Engineer: The target is a phage tail protein from Enterobacter roggenkampii. Its strands mix greasy side chains with charged ones, so a binder has to cover the former without stranding the latter, and satisfy any exposed backbone too.

The target sequence is: MTAKYFAILTNQGAARLANAAALGTKLNLTQMAVGDANGTLPTPDPAQTKLINQKRIAPLNMLTVDPNNASQIIAEQIIPENEGGFWIREIGLYDDDGILIAVANCPETYKPLLQEGSGRTQTIRMILIVSGTSAITLKIDPSVVLATR

The starting minibinder, a strand and two helices, is: NIFAIILYVFRYRGSGGGPDSKAFKYANKIADIMTDILIKAARSGDEKEIEKAFEEAHRIWEENEKEIEKLEKEDQQ

A model of the two together, with the target as the first chain:
Amino acid sequence: MTAKYFAILTNQGAARLANAAALGTKLNLTQMAVGDANGTLPTPDPAQTKLINQKRIAPLNMLTVDPNNASQIIAEQIIPENEGGFWIREIGLYDDDGILIAVANCPETYKPLLQEGSGRTQTIRMILIVSGTSAITLKIDPSVVLATR
Amino acid sequence: NIFAIILYVFRYRGSGGGPDSKAFKYANKIADIMTDILIKAARSGDEKEIEKAFEEAHRIWEENEKEIEKLEKEDQQ
């Protein structure tokens, strides 16, 4: 069964992570982007170099790299209440060279502007676990949706 | 030799505040619990355990939605 919502490493991202692992260095993730994918749920494509229709890109609010937990990376962006007015259907994670490392689709969620009468903050968290001991498994279902009503 | 898990944490509806609001702090604690469950399952490498972990994380979030809504109302007072 193919998951409806999922994330993948891009071809460039996989290559950059593999190169960093081989050199004993760390990949420097710096920005996260969100977009509306022009109104329809996209299917993540490993050949992507950018989002389908980016609506916001900003530096990460949190980046955790835990050497005690086998190279886990947790990247987070907080979209404050004064930014919005768009739907979120796709999410991208970029490194310090501007390379799209990972891309995901997600259940659509509207991010309102404060001027629309509601102050809402949204947090998007992406988690990468890098394993040096096994083949890459990129089919993990990211279907956990902090859905709204 | 690289694999990834992506966890989405979306939070909205009337929190009115950023990281300092009660609703935001509570939702983050729930997201941290969900994150730990998903990471543990991902490290097992077992697809069935990973699927169960996503279902459990969803259930945990759903069980806490009413408390988050309550805290959002308190943040607006």
């Amino acid at each position: 069964m193919t998951a409806k919502y999922f994330a993948i490493l891009t071809n460039q991202g996989a290559a950059r992570l593999a190169n960093a692992a081989a050199l004993g260095t760390k990949l420097n993730l710096t920005q996260m982007a969100v977009g509306d994918a022009n109104g329809t749920l996209p299917t993540p494509d490993p050949a992507q170099t950018k989002l389908i229709n980016q609506k916001r890109i900003a530096p990460l609010n949190m980046l955790t790299v835990d050497p005690n937990n086998a190279s886990q990376i947790i990247a987070e962006q907080i979209i404050p209440e004064n930014e919005g007015g768009f739907w979120i259907r796709e999410i991208g994670l970029y490194d310090d060279d501007g390379i799209l490392i990972a891309v995901a689709n997600c259940p659509e969620t509207y991010k309102p502007l404060l001027q629309e009468g509601s102050g809402r903050t949204q947090t998007i968290r992406m988690i990468l676990i890098v394993s040096g001991t096994s083949a890459i498994t990129l089919k993990i279902d990211p279907s956990v949706v902090l859905a709204t009503r | 030799n690289i694999f990834a898990i992506i966890l989405y944490v979306f939070r909205y509806r009337g929190s009115g505040g950023g990281p300092d609001s009660k609703a935001f702090k509570y939702a983050n604690k729930i997201a941290d619990i969900m994150t730990d469950i998903l990471i543990k399952a991902a490290r097992s490498g077992d697809e069935k355990e990973i699927e169960k972990a996503f279902e459990e994380a969803h259930r945990i979030w759903e069980e806490n939605e009413k408390e988050i809504e309550k805290l959002e109302k308190e943040d607006q007072q």

Analyst: Every structure and outcome here is computed rather than measured. Each variant is compared with the working design, the best so far.

Engineer: The binder swaps are I to W at position 5 and F to H at position 24. Is predicted binding up, down or flat?

Analyst: Flat. I5 only grazes the target, whereas W5 makes a backbone hydrogen bond to target I127. H24 loses the packing F24 has on target I78 and T121. Gain and loss may cancel in the shifted pose, and the starting design stays.

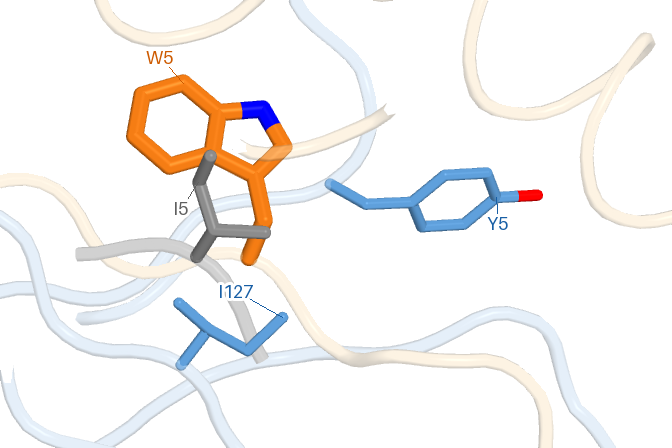
I to W at position 5 near target Y5 and I127, old binder overlaid on the new pose, with the old side chain gray, the new orange and target residues blue. These views use one predicted model apiece and draw its polar contacts as dashes; a bond that most other predictions lack is treated as absent in the text.

Engineer: Are A to Q at position 42 and W to K at position 61 an improvement?

Analyst: No, a predicted step backward, with no reliable binding pose. Binder W61 rests on target L146, and A42 brushes target I129. Both newcomers are polar and may suit those greasy neighbors poorly.

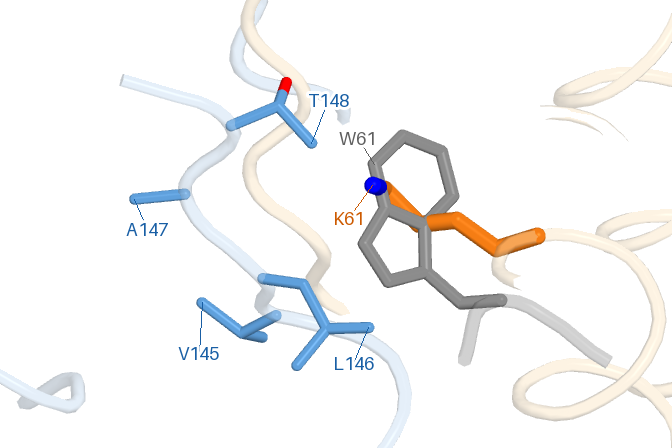
W to K at position 61, with target V145, L146 and T148.

Engineer: What do I to Y at position 5 and F to L at position 10 do to affinity?

Analyst: Nothing meaningful in the prediction. The pose shifts, and binder Y5 settles against target F6, A7, A104 and M126. L10 touches target T123 but lacks F10's backbone bond there and its contact with target L146.

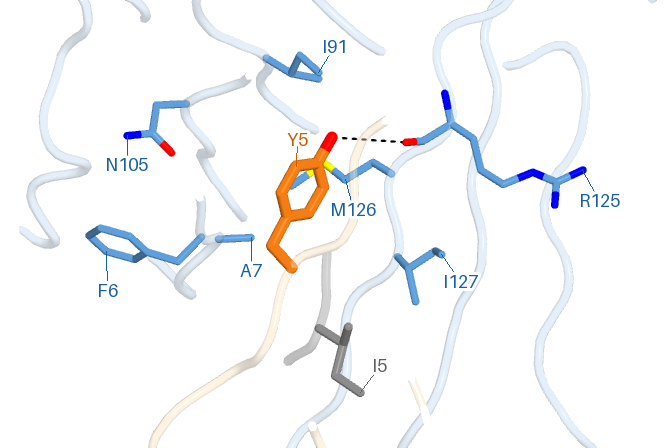
I to Y at position 5, with target F6, A7 and M126.

Engineer: What happens with I to Y at position 5 plus G to H at position 17?

Analyst: Predicted affinity holds steady. This time the tyrosine only skims target M126 and I127, so its earlier packing seems pose-dependent. H17 gives up G17's backbone bond to target T121 at no evident cost.

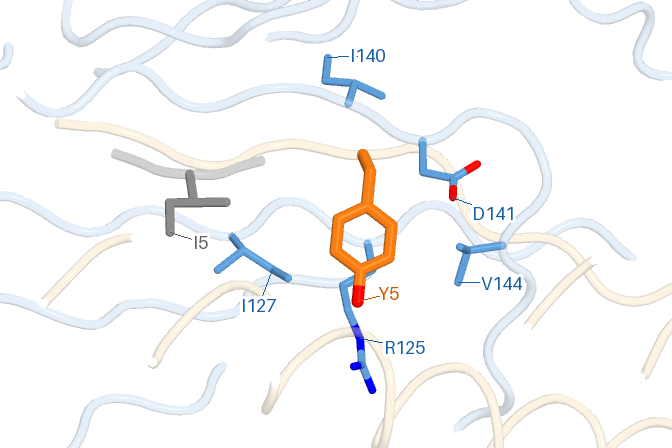
I to Y at position 5 near target R125 and I127, old binder overlaid on the new pose.

Engineer: Tell me what F to H at position 3 and N to R at position 28 do.

Analyst: They raise predicted affinity, and both enter the working design. Binder N28 hardly reaches target R125, but the longer, positive R28 forms a salt bridge with target E76, despite R125's like charge nearby. H3 lies against target V130 and S131, losing F3's backbone bond to target I129. The bridge is a plausible cause, though neither swap appears alone.

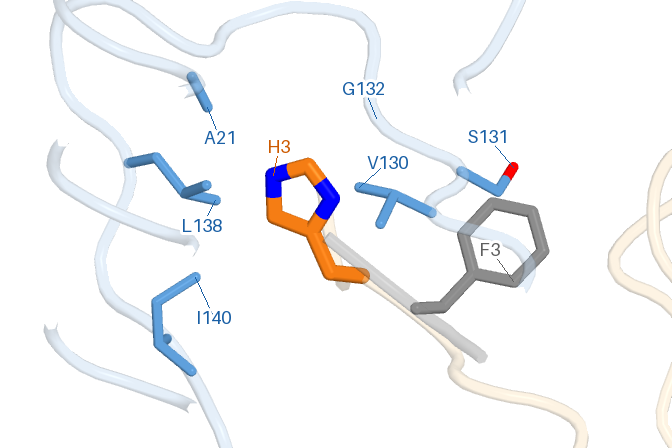
F to H at position 3 near target V130 and S131, old binder overlaid on the new pose.

Engineer: Up, down or flat for I to L at position 2 and A to V at position 4?

Analyst: Flat, as modelled. Both old residues make only glancing contact. In a shifted pose, L2 meets target A135, while V4 pairs its backbone with target I129 and nestles against I136 and L138. The contacts don't explain why this brings no gain.

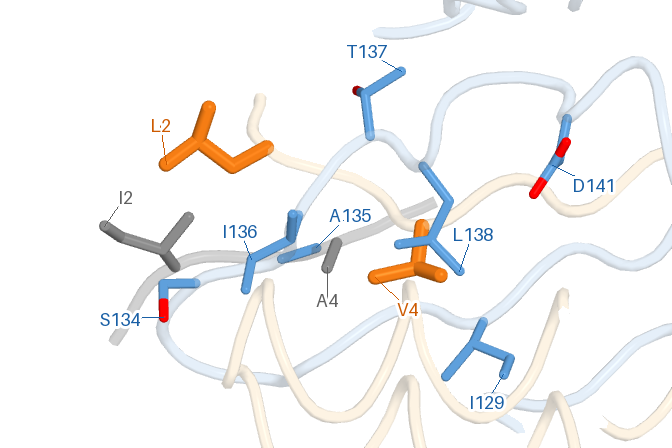
I to L at position 2 and A to V at position 4, with target I129, A135, I136 and L138.

Engineer: Do D to L at position 32 and F to W at position 54 improve on the working design?

Analyst: No, they are a large predicted step backward, with no dependable pose. Binder D32 forms a salt bridge with target R125, which leucine cannot do. F54 has no stable target contact here, so I suspect the lost bridge, although tryptophan's bulk could matter.

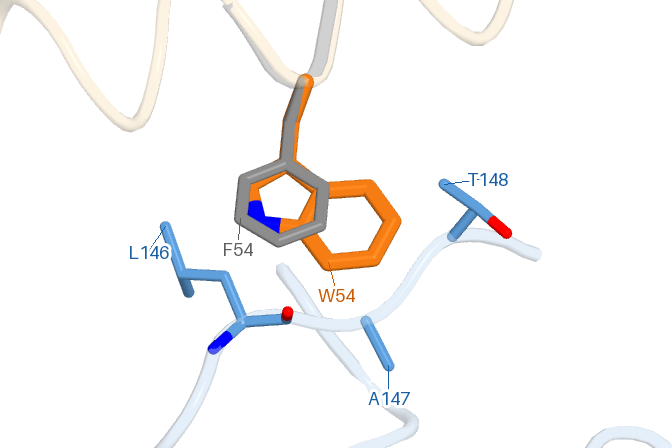
F to W at position 54 near target L146 and T148, variant overlaid on the earlier pose.

Engineer: What do N to D at position 1 and L to F at position 7 do?

Analyst: Nothing meaningful to predicted affinity. N1 is nearly free of the target, while D1 bonds to target S131 through its backbone. Position 7 trades target A104 and M126 for I127, one hydrophobic contact for another.

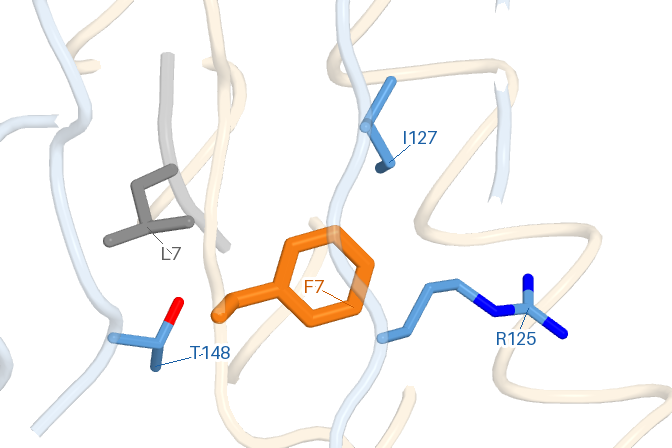
L to F at position 7 near target R125 and I127, old binder overlaid on the new pose.

Engineer: What happens when I to V at position 6 and Y to I at position 8 are introduced?

Analyst: Computed affinity holds steady. These binder strand positions go from light contact to packing on target I127 and V144 respectively. The pose moves too, so contacts may be rearranged more than strengthened.

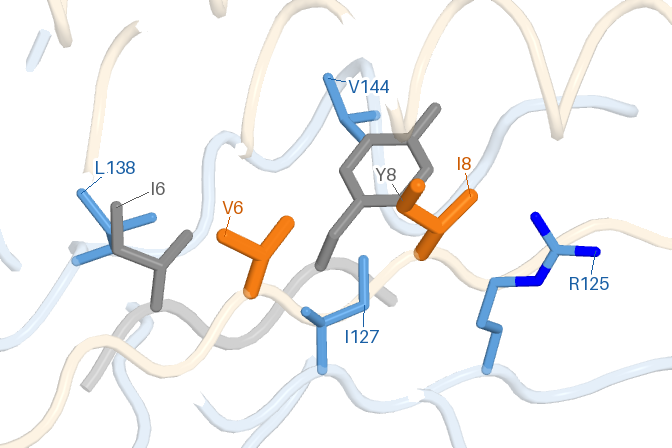
I to V at position 6 and Y to I at position 8 near target I127 and V144, old binder overlaid on the new pose.

Engineer: Tell me about R to Y at position 13 and F to M at position 54.

Analyst: They leave predicted affinity unchanged. Neither old residue has a firm hold. With the binder repositioned, Y13 leans on target R120 and M54 on target D141, and these contacts with charged residues apparently add little.

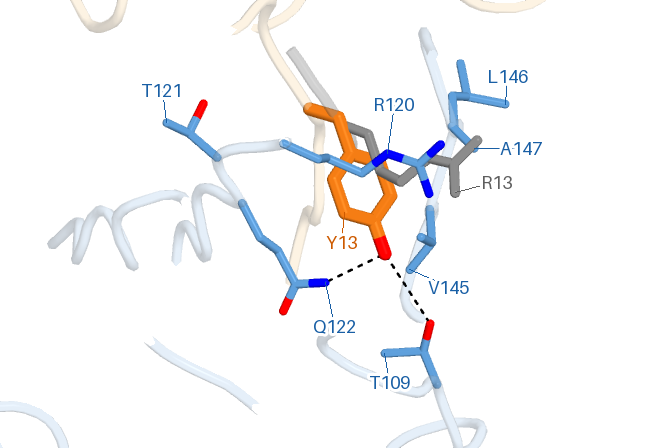
R to Y at position 13, with target R120, T121 and Q122.

Engineer: R to K at position 13 and S to A at position 15: up, down or flat?

Analyst: Predicted flat. Lysine keeps the charge and, like arginine, just skirts the target around G119. Binder loop position 15 finds no lasting partner either way.

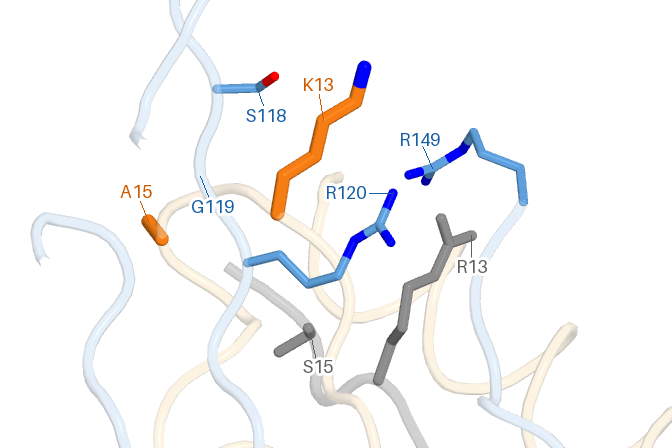
R to K at position 13 and S to A at position 15 near target S118, G119 and R120, old binder overlaid on the new pose.

Engineer: Are F to I at position 10 and E to R at position 51 an improvement?

Analyst: No, a step backward in the prediction. Both F10 and I10 only graze target T123, and binder position 51 goes from no contact to touching target M1. The pose shifts, but the contacts offer no clear cause.

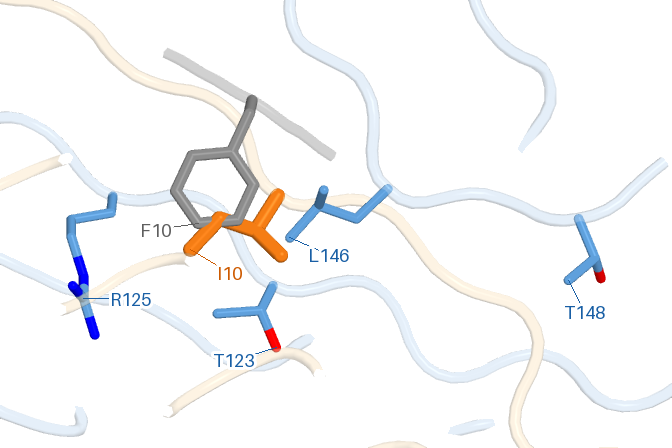
F to I at position 10, with target T123, R125 and L146.

Engineer: What do I to L at position 5 and T to V at position 35 do to affinity?

Analyst: They lower it sharply in the model, leaving no trustworthy pose. Binder I5 sits against target L9 and L128. T35 touches target I74 and I127 and hydrogen-bonds to R125; valine has its shape but no hydroxyl. Since position 5 accepts larger changes in earlier variants, the hydroxyl is the likelier loss.

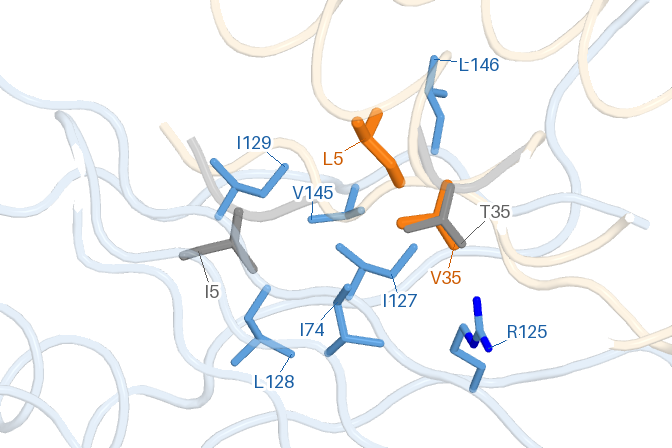
I to L at position 5 and T to V at position 35 near target I74, R125 and L128, variant overlaid on the earlier pose.

Engineer: What happens with L to A at position 7 and D to E at position 32?

Analyst: Predicted affinity falls steeply, and no convincing pose emerges. Alanine is probably too small to reproduce L7's contact with target A104 and M126. Glutamate keeps the charge, but its extra carbon may misplace the bridge to target R125. Either could be responsible.

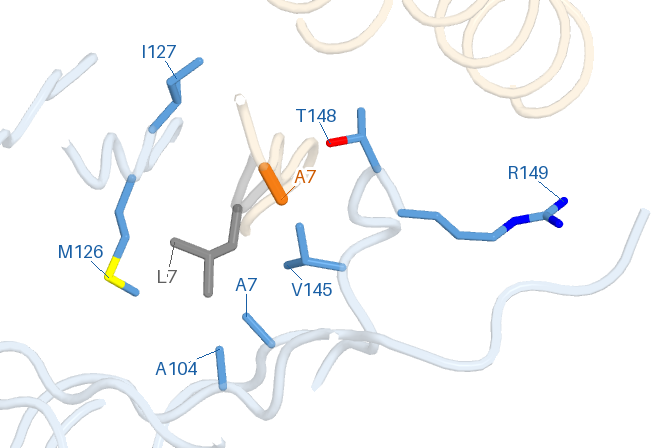
L to A at position 7 near target A104 and M126, variant overlaid on the earlier pose.

Engineer: Tell me what R to S at position 13 and R to Y at position 43 do.

Analyst: They leave modelled affinity unchanged. S13 is as loosely engaged as R13. On the binder's first helix, Y43 exchanges a hydrogen bond to target Q72 for packing against N69 and I129, seemingly an even trade.

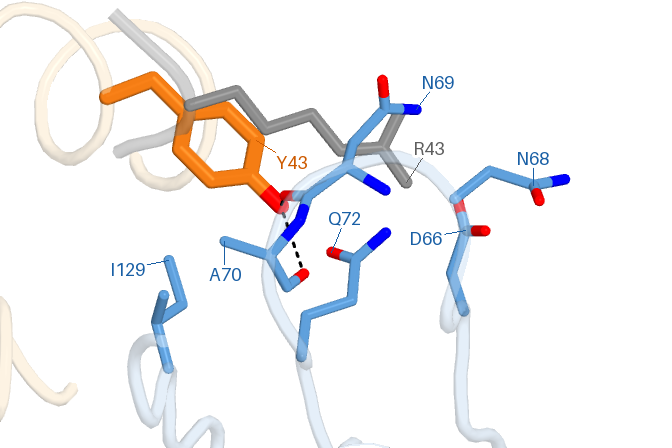
R to Y at position 43, with target N69, Q72 and I129.

Engineer: Up, down or flat for Y to W at position 8 and T to G at position 35?

Analyst: Far down, in the prediction, with no credible pose. Binder Y8 has only slight contact, though tryptophan might crowd it. Glycine removes T35's packing and its bond to target R125, and tends to destabilize helices. That points again to position 35, without isolating it.

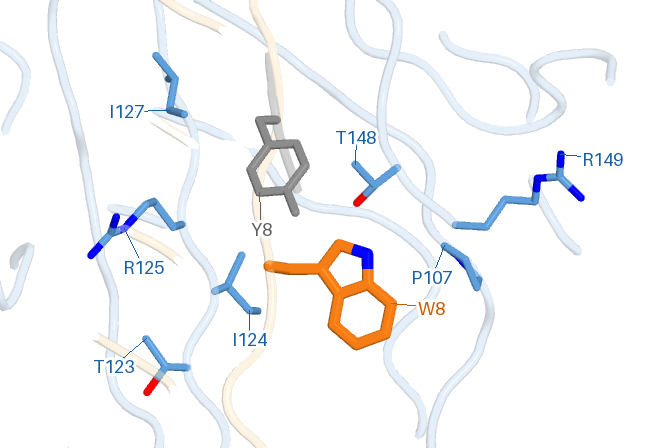
Y to W at position 8 near target R125 and I127, variant overlaid on the earlier pose.

Engineer: Are R to Y at position 11 and R to T at position 13 an improvement?

Analyst: Yes, a large predicted improvement, and both join the working design. The two arginines scarcely touch the target. In the new pose, binder Y11 lies against target E76 and T123, hydrogen-bonds to E76, and makes backbone bonds to Q122 and T123. T13 pairs its backbone with target T121.

Tyrosine and threonine both suit strands, so they may help the binder extend the target's sheet. Removing arginine 13 brings no gain in earlier variants, so that alone is an unlikely explanation. The credit stays with the pair.

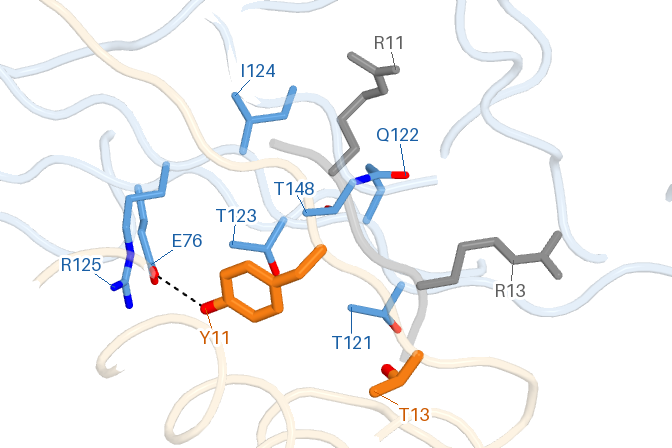
R to Y at position 11 and R to T at position 13, with target E76, T121, Q122 and T123.

Engineer: What do A to V at position 4 and F to Q at position 10 do?

Analyst: They lower predicted affinity. Binder F10 now packs against target I91, C106 and I124. Q10 gains hydrogen bonds to target Q122 and T148 but leaves I91 and C106, and binder Y11 loses its bond to target E76. V4 keeps target L9 and exchanges V130 for L138. That swap is tolerated earlier, so I suspect the lost hydrophobic packing at position 10.

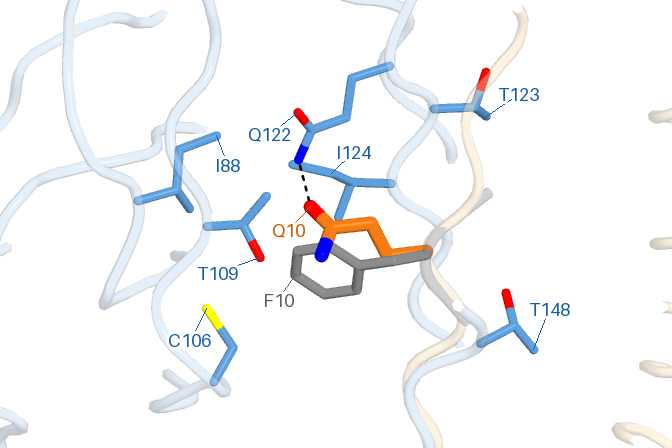
F to Q at position 10, with target C106, Q122, I124 and T148.

Engineer: What happens with F to E at position 10 and A to L at position 31?

Analyst: Predicted affinity falls a long way. E10 abandons the hydrophobic patch for target T109 and Q122, as might be expected of a charge that is costly to bury. L31 presses on target R125, where A31 makes a backbone bond. The pose shifts, and the binder strand loses backbone pairing with target I129 and S131. Both swaps may contribute.

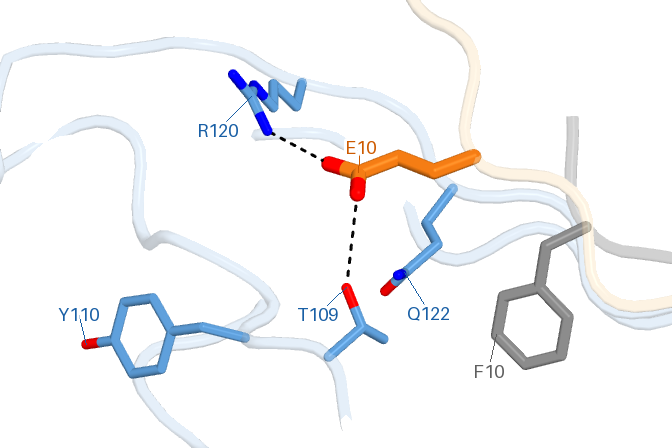
F to E at position 10 near target T109 and Q122, old binder overlaid on the new pose.

Engineer: Which design comes out best overall?

Analyst: The one carrying H3, Y11, T13 and R28. It is predicted to bind far better than the start, with a confidently modelled interface.

Its sequence is: NIHAIILYVFYYTGSGGGPDSKAFKYARKIADIMTDILIKAARSGDEKEIEKAFEEAHRIWEENEKEIEKLEKEDQQ

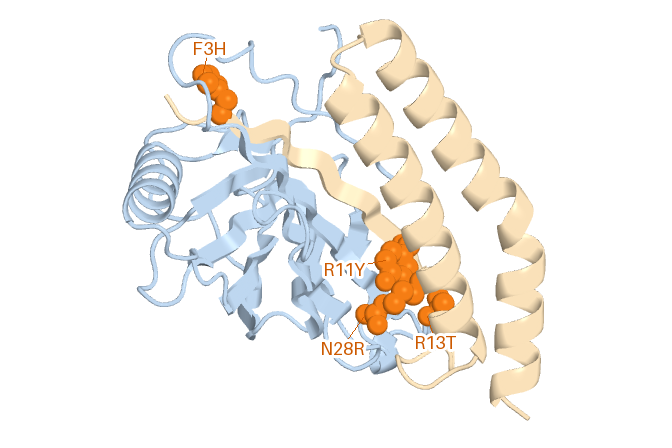
The final complex, target pale blue and binder pale orange, with side chains that differ from the start as orange spheres.

Engineer: So what does this target want from a binder?

Analyst: The predictions favor a long strand whose odd positions, 3 through 13, pair backbone to backbone with the target from S131 back to T121, with tyrosine at 11 and threonine at 13. Between them, binder A4, I6, Y8 and F10 supply nonpolar packing, with F10 covering target I91, C106 and I124.

On the first helix, they favor matched polar partners: R28 joins Y11 at target E76, while D32 and the hydroxyl of T35 hold target R125. Binder F24 and I39 add hydrophobic cover on target I78, I127 and I129.

Since every swap comes paired, the warnings are inferences. The predictions argue against replacing D32 or T35, even conservatively, and against polar or charged side chains at position 10. More tentatively, they discourage shrinking L7, enlarging A31, or putting polar residues at 42 and 61.